# A minibinder against a DUF1491 family protein from Hirschia

Target sequence: MSFAVETKLWVDALVRRASIGGAYSLVERVGDEKRGDVVIKTRRPNGDVSLIGRAFSPNEEIVFQFIRPENPIMTEAEADAYLTKRISYDADIWIVEIADKEGRHFLEERILPIIENDPFR

Starting binder, 89 residues: QESARVKKLLEAAKSAKTIQDLFEKMLKIVAEENPELAKEIKEKAPKPESLEEVSLFFGQIQIGKPGEGLSKETKKAFAEAFLAVQENQ

This is the structural model for those sequences.
Amino acid sequence: MSFAVETKLWVDALVRRASIGGAYSLVERVGDEKRGDVVIKTRRPNGDVSLIGRAFSPNEEIVFQFIRPENPIMTEAEADAYLTKRISYDADIWIVEIADKEGRHFLEERILPIIENDPFR
Amino acid sequence: QESARVKKLLEAAKSAKTIQDLFEKMLKIVAEENPELAKEIKEKAPKPESLEEVSLFFGQIQIGKPGEGLSKETKKAFAEAFLAVQENQ
């Protein structure tokens, strides 16, 4: 399922929204302008990052999820490894970084919850 | 060399204390890597008075095709410098 607008326009809107919200946003990698998929990298002051990508949606809704929802906080090395592998599968992806002291991502679409490490132990 | 000078500029940007200082240091680094882009920002950007304005001016620098614009190291350093100033606000 593609975005309602060209991917470039969706990315430009995210970047502007993050900037207006007081975060720093940049396009780390330009993907296919019309139909590229996206991965959002959030960066925190201590250098930790999280990755957010599209999730499966049976009703064609655009939905996101944290990569590694059981432990979404990554080192930069872990995130780089995932992204390198992801690019090898799909060279058309965009990578957008959002740096914010509170770790905000500024996505307006639904994001699946983080899987916390306690309920069924 | 040129790389060493850029690295010193990147470290100076991370120590920025004010919004204006951050903007000017980021703009100096852009000028080292892409002088024409720095000229465009200077001509079109008002003096920023907020982190939102700094982010808008530099976050709207769209990296074109791979290999154009700013290096990955510079992009990361900008994010780190911005975070340092944001934490002081």
């Amino acid at each position: 399922m593609s975005f309602a607008v060209e991917t470039k326009l969706w990315v430009d809107a995210l970047v502007r929204r993050a900037s207006i919200g007081g975060a720093y946003s940049l396009v780390e990698r330009v993907g296919d302008e019309k139909r590229g998929d996206v991965v959002i990298k959030t960066r925190r002051p201590n250098g930790d990052v999280s990755l957010i990508g599209r999730a499966f949606s049976p009703n064609e809704e655009i939905v996101f999820q944290f990569i590694r929802p059981e432990n979404p906080i990554m080192t930069e090395a872990e995130a780089d490894a995932y992204l390198t592998k992801r690019i090898s599968y799909d060279a058309d992806i965009w990578i957008v970084e959002i740096a914010d002291k509170e770790g905000r991502h500024f996505l307006e679409e639904r994001i699946l919850p983080i899987i916390e490490n306690d309920p069924f132990r | 060399q040129e790389s060493a000078r850029v690295k010193k500029l990147l470290e100076a940007a991370k120590s920025a204390k004010t919004i204006q200082d951050l903007f000017e240091k980021m703009l100096k680094i852009v000028a080292e890597e892409n002088p024409e882009l720095a000229k465009e920002i200077k001509e079109k950007a008002p003096k920023p008075e907020s982190l939102e304005e700094v982010s808008l001016f530099f976050g709207q620098i769209q990296i074109g095709k791979p290999g154009e614009g700013l290096s990955k190291e510079t992009k990361k350093a900008f994010a780190e410098a911005f975070l340092a100033v944001q934490e002081n606000q």

The site spans a target helix bearing Arg16, Ser19 and Ile20, a strand running from Tyr24 to Val30, and a neighbouring patch around Arg43, Pro45 and Ala99 to Lys101. The binder approaches it mainly through helices 4 and 6. All structures and binding effects here come from computation, and none has been measured.

Each trial makes one or more swaps in the binder and is compared with the template, the best design up to that point. Swaps carry forward only when the variant becomes the template.

## Helix 4 and the far end of helix 6

Trial 1 puts glutamate in place of Gln60, phenylalanine in place of Gln62 and serine in place of Ile63. Gln60 grazes target Asp12 and Arg16, Gln62 grazes target Val27, and Ile63 has no steady partner. Together the swaps are predicted to stabilize the complex greatly, and the variant becomes the template. Ser63 packs against target Val27 and hydrogen-bonds to its backbone, Phe62 brushes target Tyr24, Leu26 and Val27, and Glu60 makes no lasting contact. Closer engagement of the strand may outweigh the contacts lost at binder Met26 and Ser55, but no single swap can be credited.

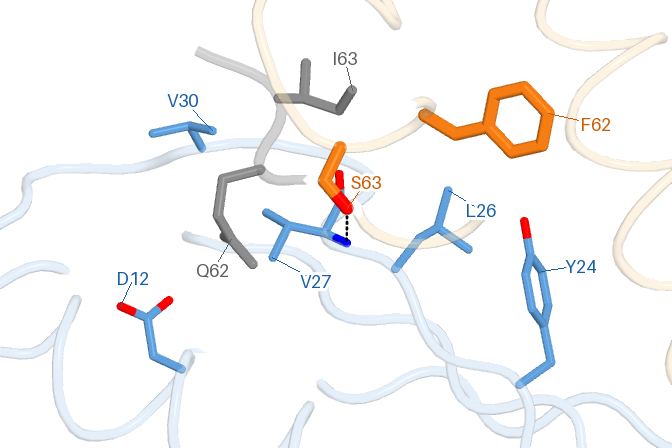
Serine in place of Ile63 and phenylalanine in place of Gln62 near target Tyr24, Leu26 and Val27, with old side chains gray, new ones orange and target residues blue. Throughout, dashed lines are the polar contacts of just the one model drawn; a bond that most other predictions lack is treated as absent in the text.

Trial 2 combines valine in place of Glu52, isoleucine in place of Ser55 and asparagine in place of Gln86. Glu52 rests on target Ser19 and Ile20, Ser55 lightly touches target Ala23 and Tyr24, and Gln86 hydrogen-bonds to the target backbone at Gly22, Ala99 and Lys101. The predicted result is severe destabilization. No reliable binding pose emerges. Isoleucine may crowd its site, or asparagine may be too short to reach the backbone, but the effects cannot be separated.

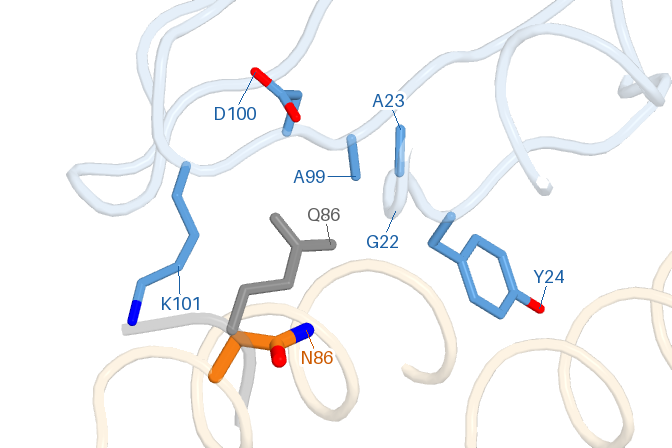
Asparagine in place of Gln86, with target Gly22 and Ala99 to Lys101.

Trial 3 has asparagine in place of Leu83, which lies against target Arg43, Arg44, Pro45, Ala99 and Asp100. This swap is predicted to destabilize the complex strongly. The binder adopts a different pose, with Asn83 merely skimming target Pro58. Leucine probably anchors helix 6 on the nonpolar portions of that patch, which a small polar amide covers poorly.

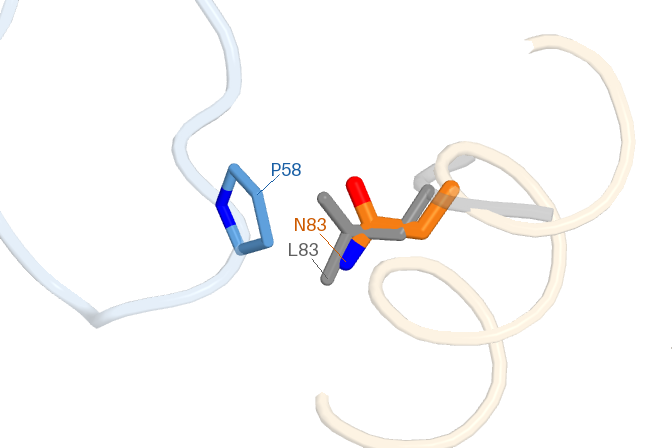
Asparagine in place of Leu83, with target Pro58 and the template superposed on the variant's pose.

## Around target Tyr24

Trial 4 introduces histidine in place of Phe78, whose ring makes only glancing contact with target Tyr24. The complex is predicted to be more stable, and this variant takes over as the template. His78 both packs against the tyrosine and hydrogen-bonds to it. Binder Met26 regains its contact with target Tyr24, and binder Ser55 its hydrogen bond to target Ser19, though a few other contacts lapse. Histidine likely suits tyrosine because it offers both a flat ring and a polar partner for the hydroxyl.

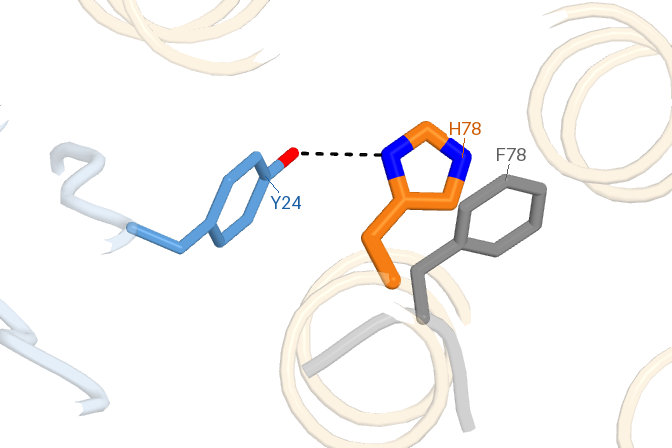
Histidine in place of Phe78, with target Tyr24.

In trial 5, methionine stands in place of Phe82, which covers target Gly22, Ala23 and Tyr24. A large loss of stability is predicted. Met82 retains only the tyrosine contact, and binder Gln86 loses a hydrogen bond to target Asp100. Hydrophobicity alone seems insufficient here: a broad ring can lie over the small glycine and alanine in a way that a thin, flexible chain does not.

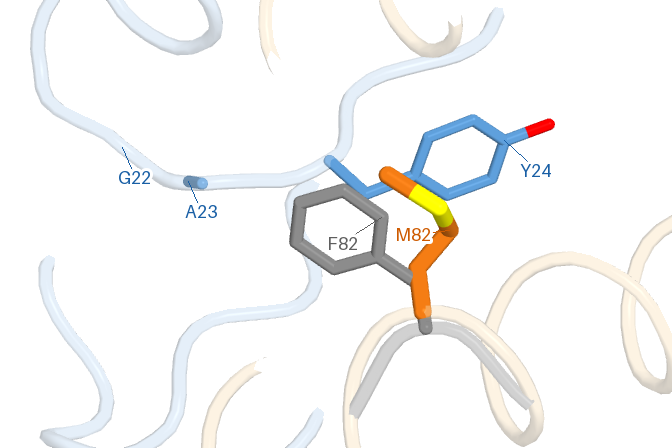
Methionine in place of Phe82, with target Gly22, Ala23 and Tyr24.

Trial 6 tries lysine in place of Phe82, against the same three target residues. It too is predicted to destabilize the complex severely. The binder has no dependable pose. Like methionine, lysine lacks the ring, and it would probably also bring a charge into a sheltered position.

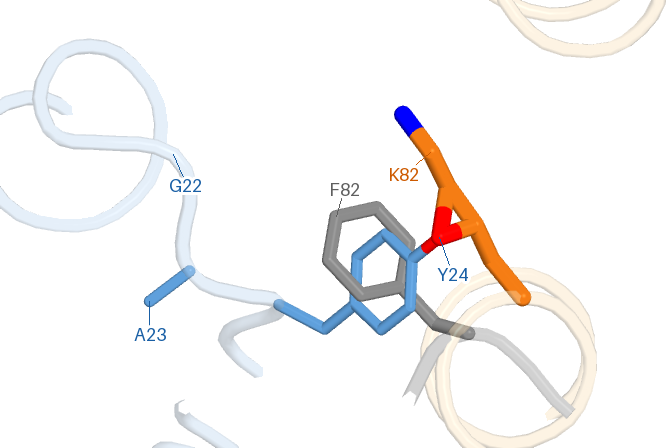
Lysine in place of Phe82, with target Gly22, Ala23 and Tyr24.

## The flanks of the interface and the binder's N-terminus

Trial 7 brings tyrosine in place of Glu60, phenylalanine in place of Ser63 and glutamate in place of Lys76. Glu60 grazes target Arg16, and Ser63 now only skims target Lys8, Asp12, Val15 and Val27. Binder Lys76 sits near target Arg43 and forms a salt bridge with target Glu76. The combination is predicted to be strongly destabilizing. Its placement on the target is uncertain. The new rings may not fit, and the charge reversal would set one glutamate against another, but neither explanation is tested alone.

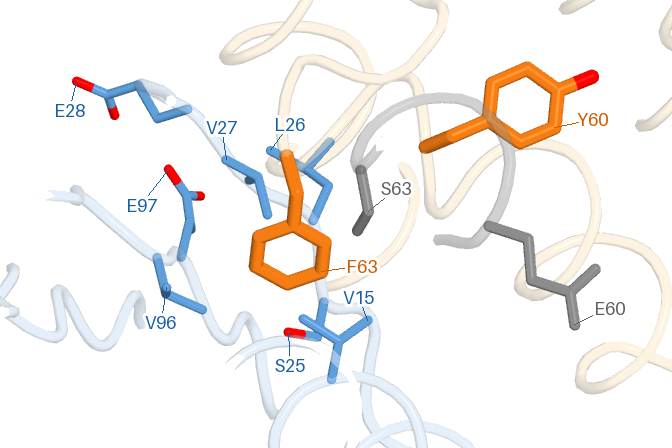
Phenylalanine in place of Ser63 and tyrosine in place of Glu60, superposed on the template's pose, with target Val15, Ser25 to Glu28, Val96 and Glu97.

Trial 8 puts isoleucine in place of Glu2, an N-terminal loop residue with no steady target partner. The swap is predicted to stabilize the complex and is kept in the template. Ile2 makes no lasting target contact either, so the contacts do not explain the gain.

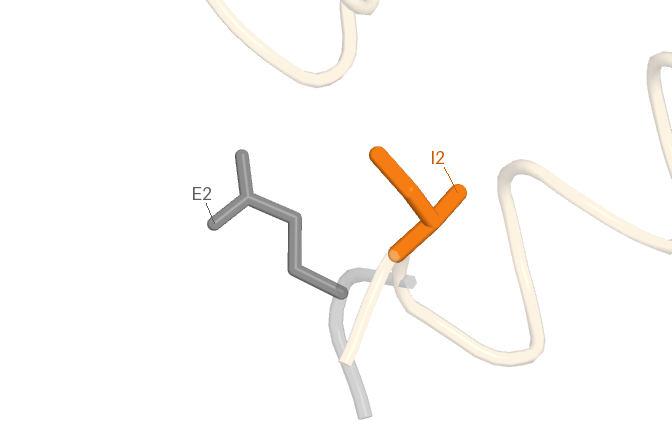
Isoleucine in place of Glu2, with the preceding template superposed on the variant's pose and no target residue near enough to draw.

Trial 9 tests tyrosine in place of Gln86. The glutamine hydrogen-bonds to target Asp100 and to the backbone of target Gly22 and Lys101, while also packing on the aspartate and lysine. Predicted stability falls sharply. No convincing pose is found. Glutamine's amide can donate and accept hydrogen bonds at the end of a flexible arm, and a bulky, rigid tyrosine probably cannot link the two target loops in the same way. Exact reach could also matter for the asparagine in trial 2.

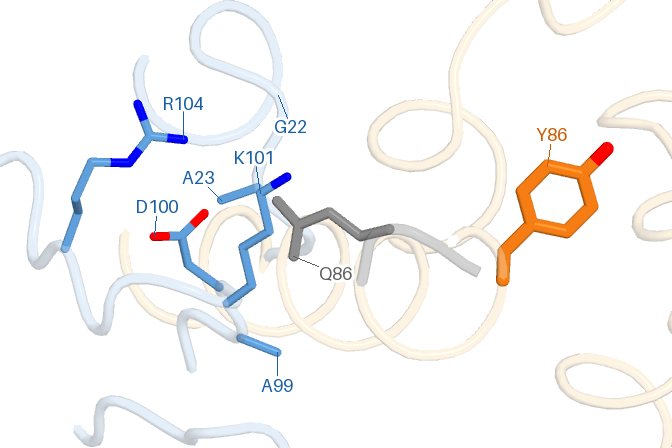
Tyrosine in place of Gln86, superposed on the template's pose, with target Gly22, Ala23, Ala99 to Lys101 and Arg104.

## Along helix 4

Trial 10 sets tyrosine in place of Phe62, which in this template packs against target Leu26. The change is predicted to destabilize the complex. Tyr62 gives up that packing and only brushes target Val27. Binder Ser55 also loses its backbone hydrogen bond to target Ser19, and binder Lys76 its packing on target Arg43. The added hydroxyl may be hard to accommodate on this nonpolar stretch of strand.

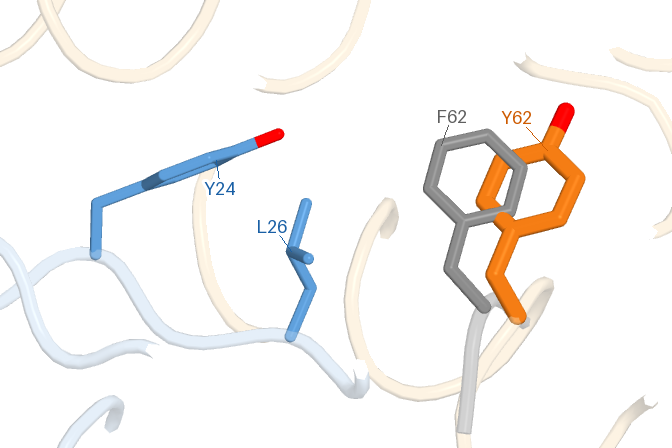
Tyrosine in place of Phe62, with target Tyr24 and Leu26.

Trial 11 uses glutamine in place of Leu56, which leans on target Arg16 and Ser19. A less stable complex is predicted. Gln56 keeps the serine contact but not the arginine one, and binder Lys76 again stops packing on target Arg43. Arginine has a hydrocarbon stem beneath its charged tip, and leucine is probably the better match for that surface.

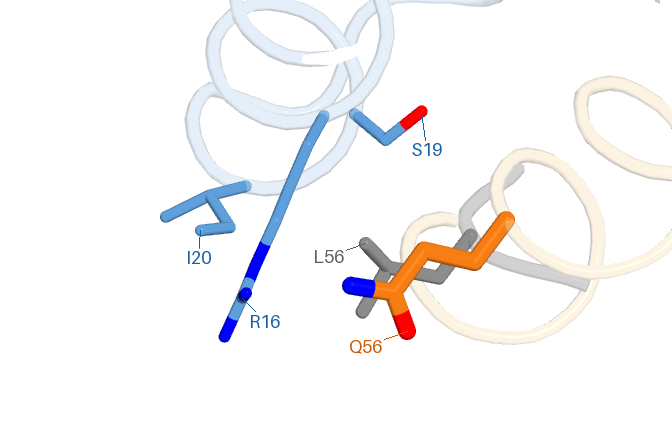
Glutamine in place of Leu56, with target Arg16, Ser19 and Ile20.

Trial 12 reverses a charge, with lysine in place of Glu52, which rests on target Ile20. Predicted stability is essentially unchanged, and the template stays as it is. Lys52 rests on the same isoleucine. The contact likely uses the methylene groups that both side chains share, leaving either charge free to face solvent.

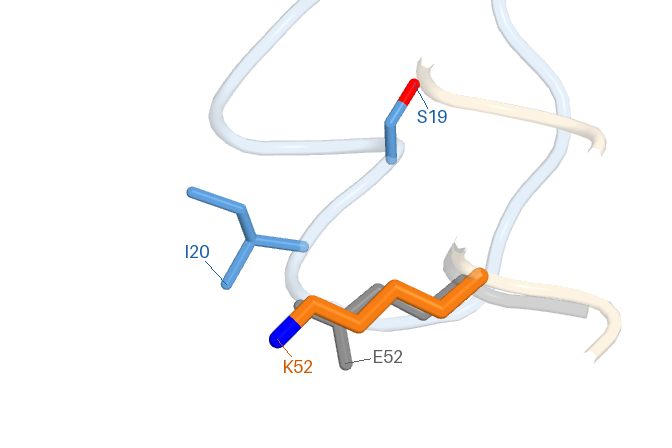
Lysine in place of Glu52, with target Ser19 and Ile20.

In trial 13, proline goes in place of Gly59, a helix 4 residue in light contact with target Val15 and Ser25. This is predicted to destabilize the complex greatly. Pro59 has no steady partner, and although binder Pro66 gains contact with target Val27, binder Ser55 loses its backbone hydrogen bond to target Ser19. Proline lacks the amide hydrogen that a helix relies on, so it may distort this segment, and its ring may not fit where glycine does.

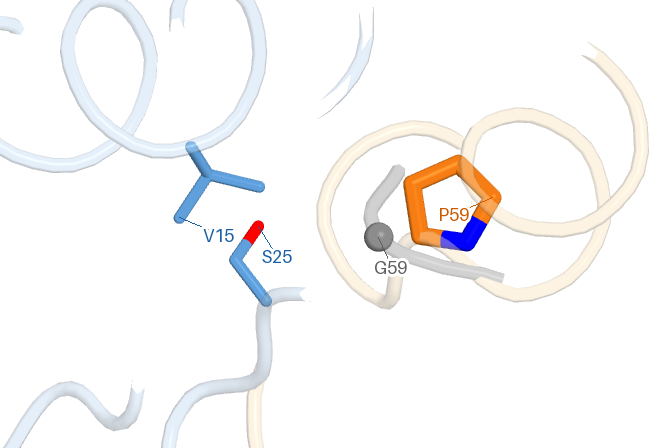
Proline in place of Gly59, with target Val15 and Ser25.

## Helix 6 and its neighbours

Trial 14 has isoleucine in place of His78, which packs on target Tyr24 and hydrogen-bonds to it. The prediction is a far less stable complex. Ile78 still packs there but cannot form the bond. Nearby contacts shift, with gains at binder Lys75 and Ala79 and losses at binder Ser55 and Lys72. Since histidine also outperforms phenylalanine, its polar ring probably supplies something that neither nonpolar side chain can.

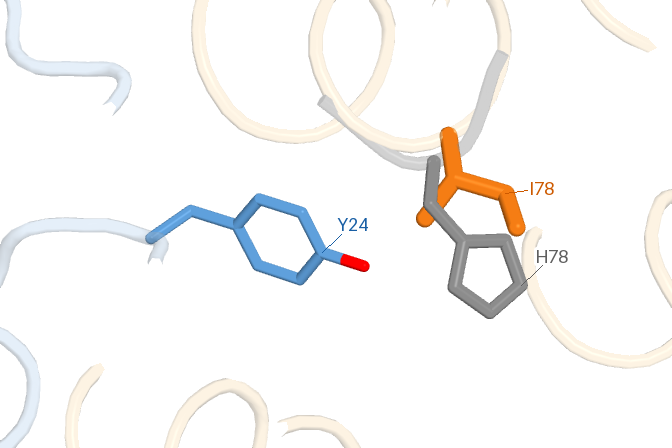
Isoleucine in place of His78, with target Tyr24.

Trial 15 places lysine in the position of Glu87, which lies against target Pro45. The swap is predicted to destabilize the complex. Lys87 keeps the proline contact, while binder Ser55, some distance away, loses its backbone hydrogen bond to target Ser19. The local contacts do not account for the result, though a positive charge may be unwelcome near the target's basic residues, such as Lys101.

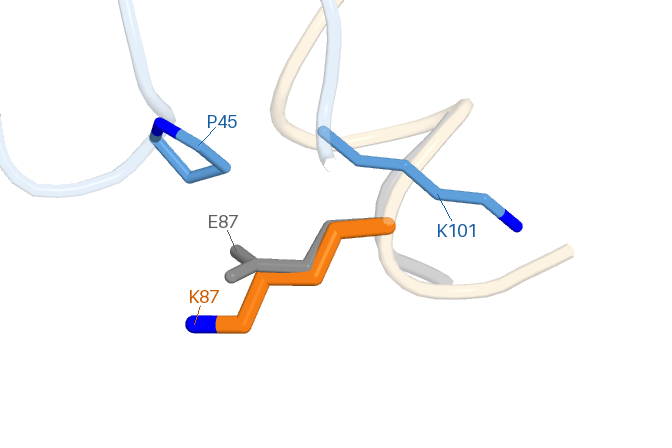
Lysine in place of Glu87, with target Pro45 and Lys101.

Trial 16 combines phenylalanine in place of Leu56, isoleucine in place of Lys75 and glutamine in place of Leu83. Leu56 contacts target Arg16 and Ser19, Lys75 packs on target Leu26 and hydrogen-bonds to the backbone of target Val27, and Leu83 covers target Arg43, Pro45, Ala99 and Asp100. Strong destabilization is predicted. The variant settles into no reliable pose. A polar amide at position 83 echoes trial 3, but the other two swaps could contribute as much.

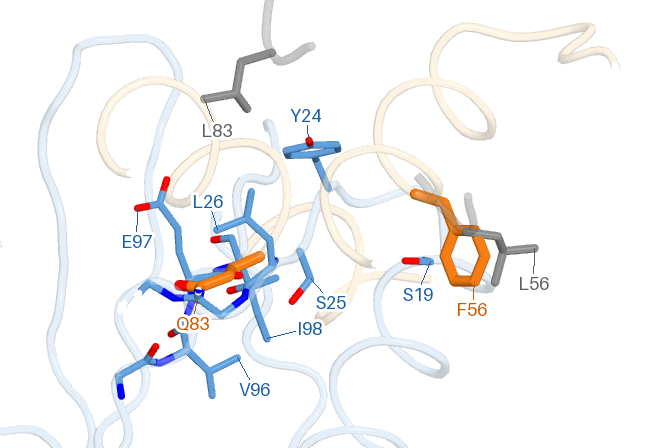
Glutamine in place of Leu83 and phenylalanine in place of Leu56, superposed on the template's pose, with target Ser19, Tyr24 to Glu28 and Ile95 to Ile98.

Trial 17 introduces histidine in place of Lys72, which packs on target Glu28, lies near target Lys41 and forms a salt bridge with target Asp80. The complex is predicted to lose stability. His72 hydrogen-bonds to target Glu28 but makes no salt bridge, and binder Ser55 again loses its backbone bond to target Ser19. Shorter and mostly uncharged, histidine probably serves the two acidic residues less well.

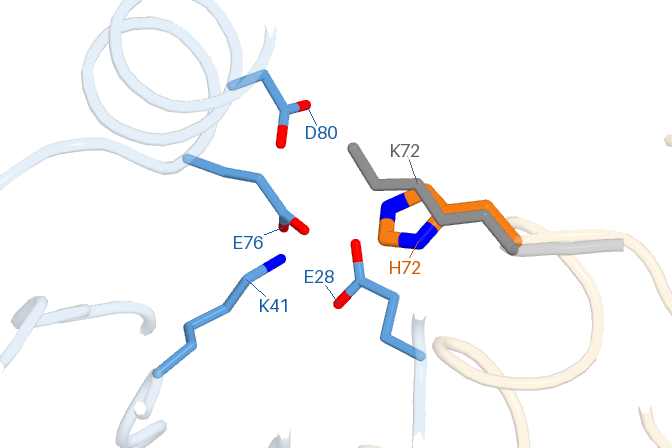
Histidine in place of Lys72, with target Glu28, Lys41, Glu76 and Asp80.

## The whole interface

The best design is the template from trial 8, carrying Ile2, Glu60, Phe62, Ser63 and His78. Its pose is modelled with confidence, and it is predicted to form a far more stable complex than the starting binder.

Its sequence is: QISARVKKLLEAAKSAKTIQDLFEKMLKIVAEENPELAKEIKEKAPKPESLEEVSLFFGEIFSGKPGEGLSKETKKAHAEAFLAVQENQ

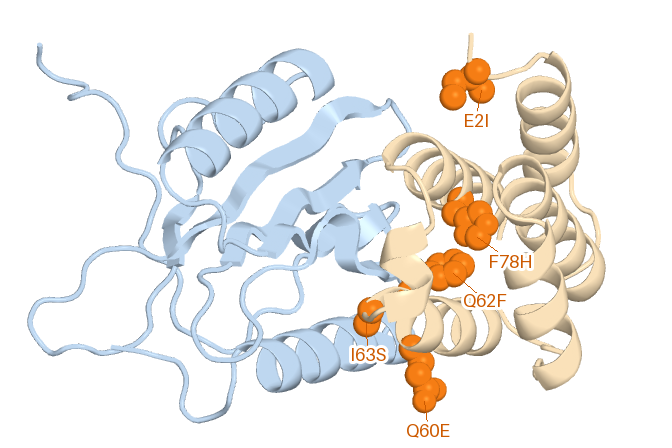
The whole complex, with the target pale blue, the binder pale orange and side chains that differ from the start shown as orange spheres.

The predictions favor a binder that surrounds target Tyr24. Binder Met26, Ser55 and Phe58 all touch it, and the trials support a hydrogen-bonding histidine at position 78 and a phenylalanine at 82 that also covers target Gly22 and Ala23. Further along helix 6, they favor leucine at 83 for the target's Pro45 patch and glutamine at 86 to link the target's Gly22 and Lys101 loops. Lysine at 72 suits target Glu28 and Asp80, while binder Lys75 and Lys76 make polar contacts that are never tested singly.

On helix 4, the predictions favor leucine at 56 against target Arg16 and phenylalanine at 62 against target Leu26, with glycine preferred to proline at 59. Position 52 accepts glutamate or lysine. The swaps to avoid, by these predictions, make the packing residues at 56, 62 or 83 more polar, remove the ring at 82, remove the hydrogen-bonding ring at 78, put tyrosine at 86, or put lysine at 87.